Mutations in a minibinder against a Dietzia DUF3263 protein

The surface covered by the binder on its target, a DUF3263 domain-containing protein from Dietzia, comprised helices and loops that mixed aromatic and aliphatic side chains with threonines and several arginines. All structures and binding outcomes described here were computed, and none was measured in an assay.

Target sequence: MTDLEHKIMQFESRWWRLAGSKDTAIRDELDLTPTRYYQRLHQLISRADVHATYPVLVNRLRRRTTRRPARPTVGTLNLD

Starting 65-residue binder: MSARERLLRDLLITVRFAYHLAQDSMDEIIEAGESGEISLEEALEMLISRGESFRNFMKEVRGMI

Backbone model:
């Protein structure tokens, strides 16, 4: 993992009272836009080496991103 | 797949991910307010901040398409 990759994971592990403070810190400390930050974070949580280094955080981030309900199509609802 | 189509697909995935994180963060704030861990006023201020941050993020996404 690079230094930037570690910094991204450390930023996400911190509790931020105000999202504006996090947004400012991302730009000032990481030199990333919010879009690039989220893009890289999403890519990072799929990597086995990142999971091994930040197991609790990666498990939390993966669980949160998989809660999307399936889009129904005709005849595919489970209660049918 | 064209470079533009790849950009738009990557943006959709990124926006979906950011939206899920924002929902999770807002749920945690609501729970903290309901449990009394933080005041209801503080919880609402934090939720407003999350809403403003997500709106600004979506403005950035708009500028990329």

At the start, binder helix 1 lay against target Tyr38, His42 and their neighbours and extended to Arg60, Arg64 and Arg67. Helix 2 ran from the target's Trp15–Leu18 loop past Asp23 to Pro34 and Thr35. Each variant was made from the best design so far.

The predicted affinity conferred by I13L+A32M+M46R+F57I trailed that of the starting design by a wide margin. Binder position 13 still only grazed target His42, and position 32 remained out of contact. On helix 2, Arg46 kept target Arg17 but lost Trp15, and Ile57 lost Thr35. Binder Glu42 also lost its salt bridge to target Arg17, and binder Ser49 its hold on Leu18 and Ala19. A loosened grip on this loop may explain the decline, but no single mutation could be blamed.

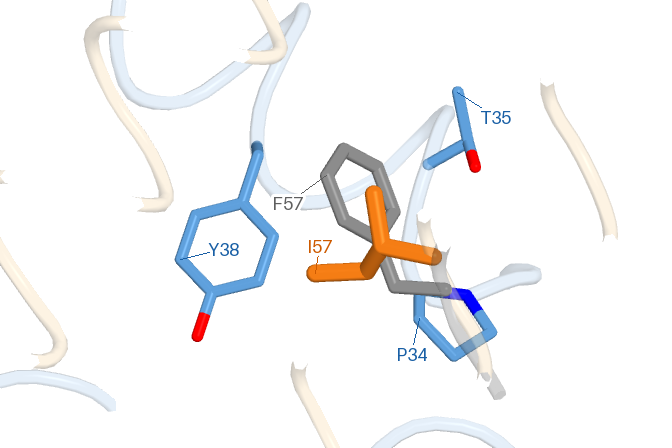
F57I near target Pro34, Thr35 and Tyr38, with the old binder overlaid on the new pose, the old side chain gray, the new one orange and target residues blue. Here and below, any dashes link polar atoms that lie close in one sampled model; a bond that most other predictions lack is treated as absent in the text.

The D27E variant was predicted to be about as good a binder as the starting design, which was retained. Lengthening this helix 1 acid removed its salt bridge to target Arg67, and binder Glu28 lost its bridge to Arg60, suggesting that these pairs contributed little.

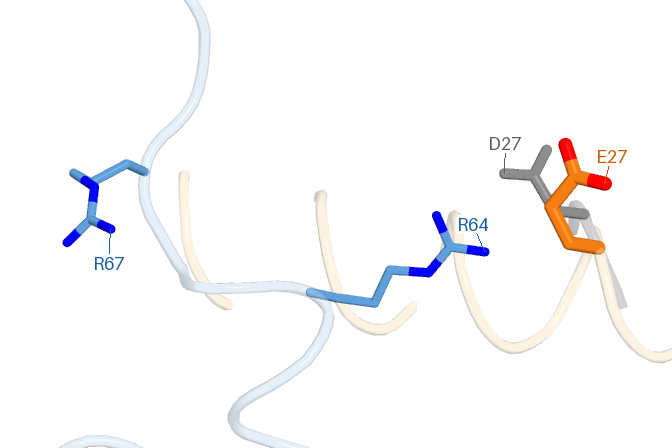
D27E with target Arg64 and Arg67.

The modelled affinity of A18K+H20Y came out ahead of the starting design's, and this became the best design so far. On helix 1, Lys18 rested against target Tyr38 as alanine had. Binder Tyr20 kept the histidine's contact with target Thr65 but not Arg64, and binder Glu28 lost its bridge to Arg60. The larger side chains may have covered the surface better, although the contacts did not clearly explain the gain.

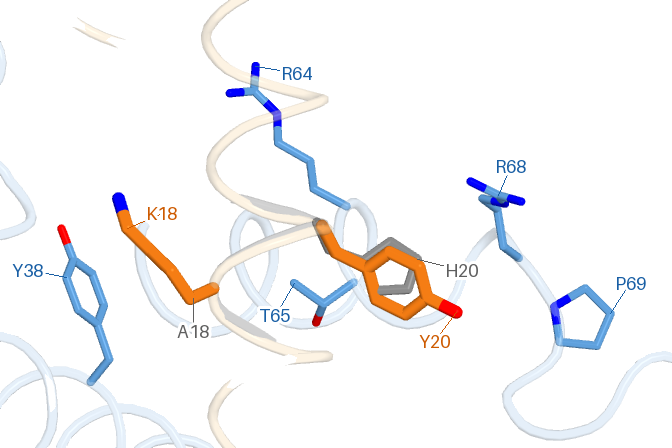
H20Y and A18K with target Tyr38, Arg64 and Thr65.

For T14S+D24N+E28R+F57Y, the prediction was a steep decline in affinity from the best design so far. Binder Ser14 gave up the threonine's packing against target Tyr38 and Gln39. Both acid replacements removed salt bridges to target Arg64, and binder Arg28 brought a positive charge near Arg60. Binder Tyr57 kept target Thr35 but lost Pro34 and Tyr38, while binder Phe17 and Tyr20 left Thr65. Poorer packing and charge pairing probably both contributed.

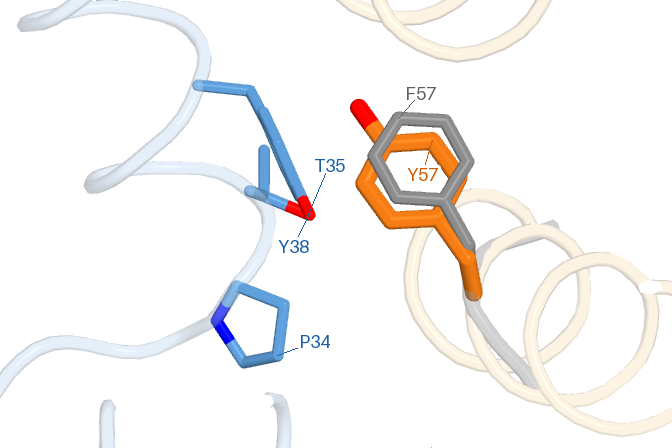
F57Y with target Pro34, Thr35 and Tyr38.

The computed affinity conferred by F17V+M46W fell far short of the best design so far. Binder Phe17 had nestled among target Tyr38, Leu41, His42, Ile45 and Thr65, whereas the smaller valine reached only His42 and Thr65. Binder Trp46 lost target Trp15, and the salt bridges from binder Glu42 and Glu45 to Arg17 disappeared. New contacts from binder Asp10 and Ile13 around target Gln39 and His42 evidently did not compensate.

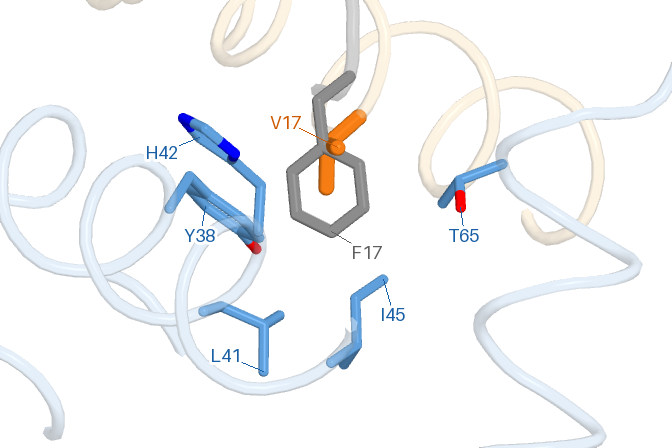
F17V with target Tyr38, Leu41, His42, Ile45 and Thr65.

The M46Y variant was predicted to be a worse binder than the best design so far. Methionine had lain against target Trp15 and Arg17, but tyrosine touched only Arg17, and binder Glu42 and Glu45 again lost their salt bridges. Together with the tryptophan result, this suggested that an aromatic ring here disturbed the neighbouring charge pairs.

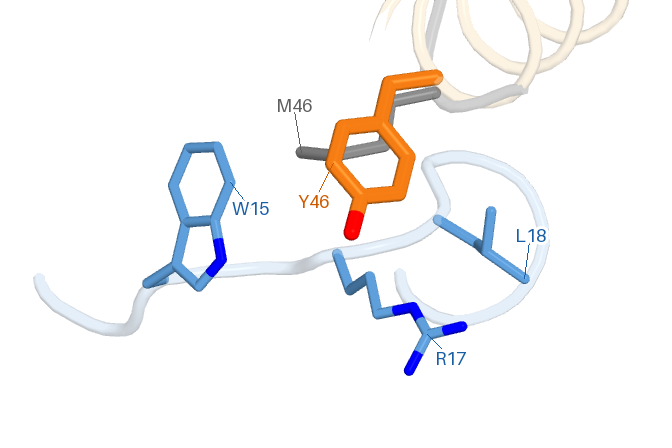
M46Y with target Trp15, Arg17 and Leu18.

The expected affinity of E45Y+M64T, set against the best design so far, came out behind. On helix 2, neutral Tyr45 could not replace the glutamate's salt bridge to target Arg17, and the short Thr64 lost the methionine's contact with Thr35. Either loss could have been responsible.

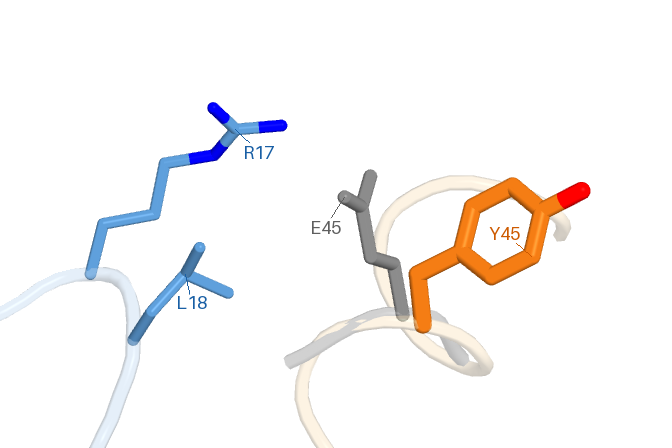
E45Y with target Arg17 and Leu18.

For M46R alone, predicted affinity improved over the best design so far, and the mutation was carried forward. Binder Arg46 preserved the methionine's packing against target Trp15 and Arg17, despite approaching a like charge. Its long, flexible chain may have fitted where rings did not, with nearby binder glutamates offsetting the repulsion. The same mutation had been part of the first variant, so a poor combination did not condemn each of its members.

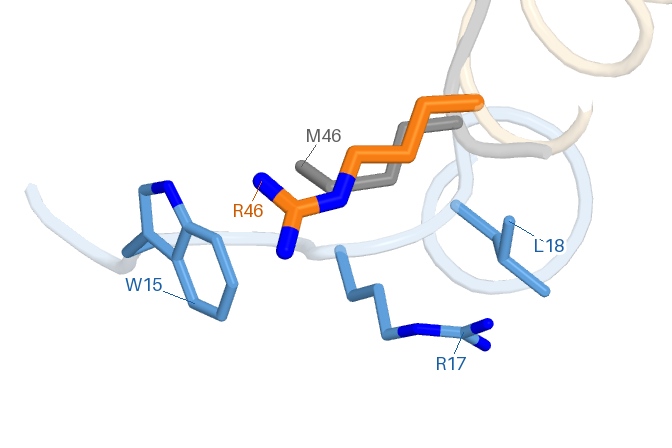
M46R with target Trp15, Arg17 and Leu18.

The modelled affinity conferred by E28G+E37K+R50E+F57I exceeded that of the best design so far, and all four mutations were kept. Binder Gly28 gave up the salt bridge to target Arg64, and loop position 37 stayed out of contact. Binder Glu50 still touched target Ala19 but lacked the arginine's backbone hydrogen bonds to Trp16 and Arg17. Binder Ile57 retained target Pro34 and Tyr38, although both it and binder Met64 lost Thr35, and binder Arg46 came away from Trp15 and Arg17. These losses did not explain the gain. An acid at position 50 may simply have suited the arginine-rich surroundings, but no variant isolated it.

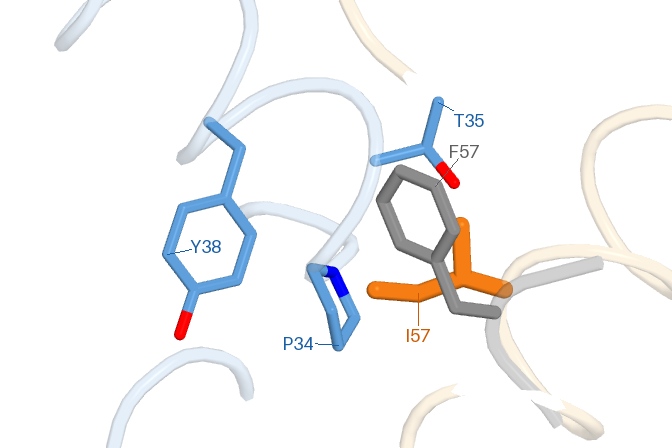
F57I with target Pro34, Thr35 and Tyr38.

The E60Y variant was computed to bind less well than the best design so far. Late in helix 2, Glu60 had formed a salt bridge with target Arg27 and hydrogen bonds to the backbone and side chain of Thr35. Tyrosine offered only packing against target Thr33 and Thr35, and binder Ile57 lost Pro34. The site appeared to prefer a hydrogen-bond-accepting carboxylate to added bulk.

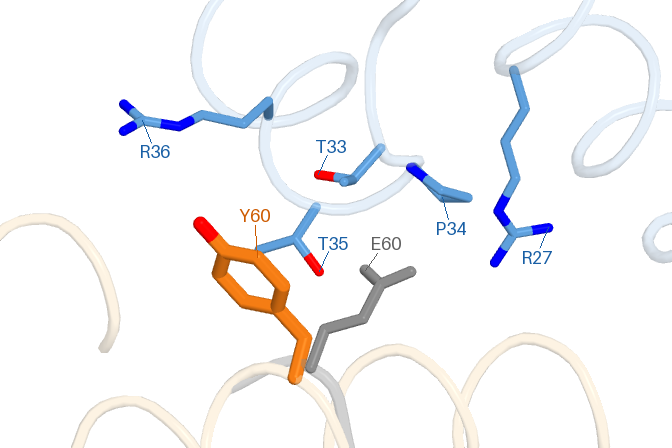
E60Y with target Arg27, Thr33, Pro34 and Thr35.

The predicted affinity of D10H+I57Q came out far behind the best design so far. Binder Asp10 had merely brushed target Gln39, whereas Ile57 had sat against Pro34 and Tyr38. The variant could not be placed reliably on the target, so its contacts were unknown. A polar amide on that nonpolar patch was a plausible but unproven cause.

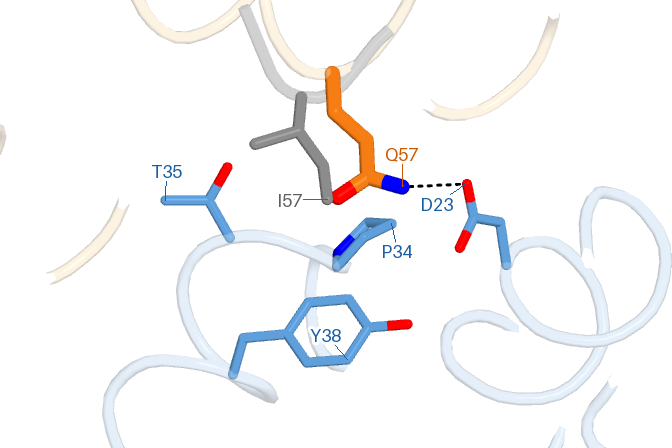
I57Q with target Asp23, Pro34, Thr35 and Tyr38.

For D10P, computed affinity showed no real departure from the best design so far, and the mutation was not kept. Proline, like aspartate, only skimmed target Gln39, while binder Met64 gained contact with Thr35 and Arg36. Tolerance of so different a residue in helix 1 hinted that position 57 had mattered more in the preceding variant.

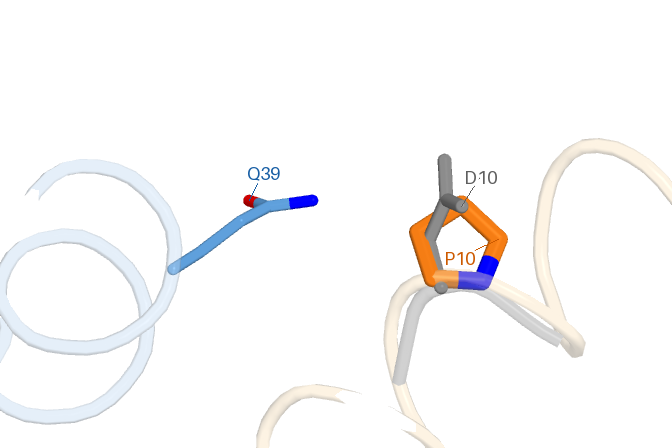
D10P with target Gln39.

The expected affinity conferred by K18I+L21R+E50F+S53Y lagged far behind the best design so far. Binder Ile18 still met target Tyr38, but Arg21 replaced a nonpolar side chain with a positive one near target Arg60. Binder Phe50 lost target Ala19, and Tyr53 traded the serine's hydrogen bond to target Asp23 for one to Tyr38, while pressing against Lys22 and Asp23. The binder shifted, and its Phe17 and Tyr20 left target Thr65. Repulsion and crowding may have outweighed gains such as a salt bridge from binder Asp24 to Arg60.

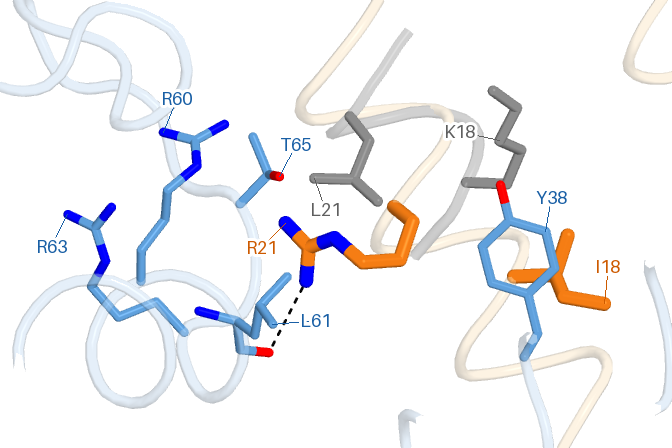
L21R and K18I with target Tyr38, Arg60, Leu61 and Thr65.

The F17S+E60N variant was predicted to be a far worse binder than the best design so far. No dependable bound arrangement emerged. The mutations removed both the ring that lay among target Tyr38, Leu41, His42 and Ile45 and the carboxylate that held Arg27 and Thr35, probably costing each binder helix an anchor.

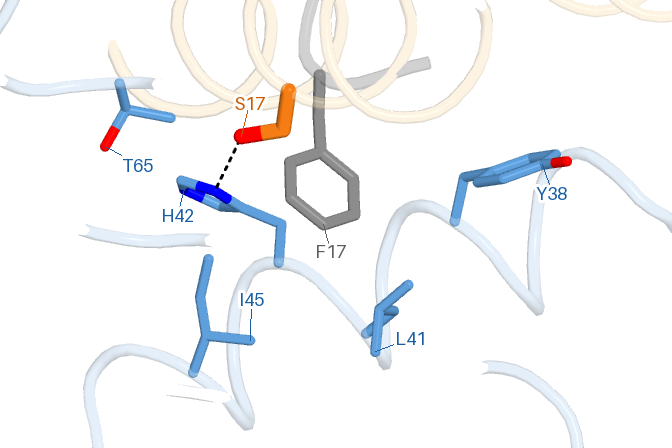
F17S with target Tyr38, Leu41, His42, Ile45 and Thr65.

The modelled affinity of S53V+V61N, set against the best design so far, came out much lower. Lacking a hydroxyl, binder Val53 lost the hydrogen bond to target Asp23 and leaned on Tyr38 instead. Binder Asn61 hydrogen-bonded to target Thr35, which valine had scarcely reached, and binder Asn56 picked up Asp23. However, binder Glu42 and Glu45 lost target Arg17, and binder Ser49 lost Leu18, suggesting that helix 2 sat less well on the loop.

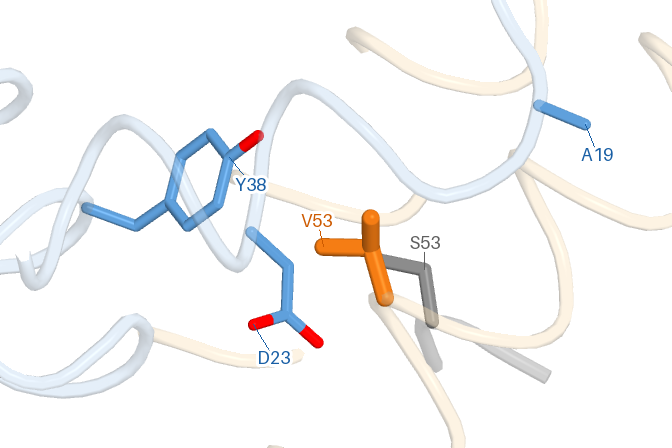
S53V with target Ala19, Asp23 and Tyr38.

For K18S+D24Y, predicted affinity dropped sharply from the best design so far. Binder Ser18 still touched target Tyr38, and Tyr24 still lay against target Arg64 but could not form the aspartate's salt bridge. Binder Glu45 lost target Arg17, and binder Ser49 lost its backbone hydrogen bonds to Ala19 and Gly20. Both variants lacking Asp24 fared badly, which pointed to its charge, although neither changed it alone.

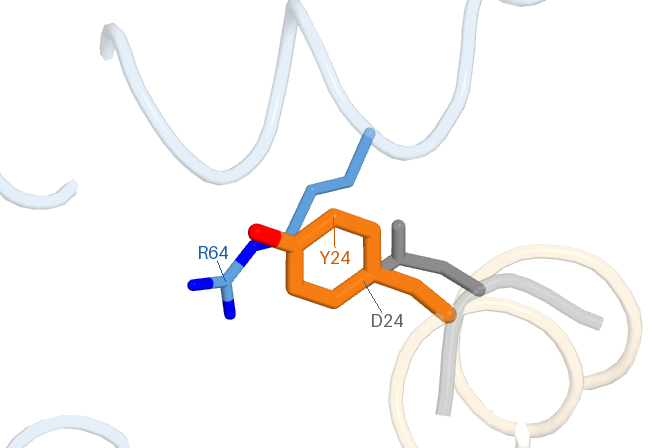
D24Y with target Arg64.

The best design overall carried A18K+H20Y+E28G+E37K+M46R+R50E+F57I. It was predicted to bind far better than the start, and its interface was modelled with confidence.

Final binder: MSARERLLRDLLITVRFKYYLAQDSMDGIIEAGESGKISLEEALERLISEGESFRNIMKEVRGMI

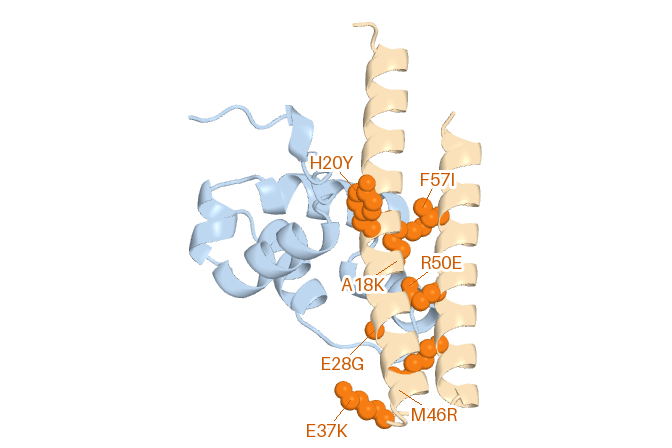
The whole final complex, with the target pale blue, the binder pale orange and side chains that differ from the start as orange spheres.

On binder helix 1, the predictions favored a large nonpolar ring at position 17 for the patch around target Tyr38, Leu41 and Ile45, flanked by binder Thr14 and Leu21. They also favored binder Lys18 and Tyr20 as a pair, and an acid at position 24 facing target Arg64. On helix 2, they favored acids at 42 and 45 for target Arg17, a flexible arginine at 46, and small hydroxyl side chains at 49 and 53 for the target's Ala19–Gly20 backbone and Asp23. A nonpolar residue at 57 against target Pro34 and Tyr38, and a glutamate at 60 for Arg27 and Thr35, completed the interface.

Among these positions, only 46 and 60 were tested by single mutations, so the other preferences were less certain. The predictions argued against shrinking binder Phe17, removing the acids at 24, 45 or 60, and placing aromatic rings at 46, positive charge at 21, bulk at 53 or polar groups at 57.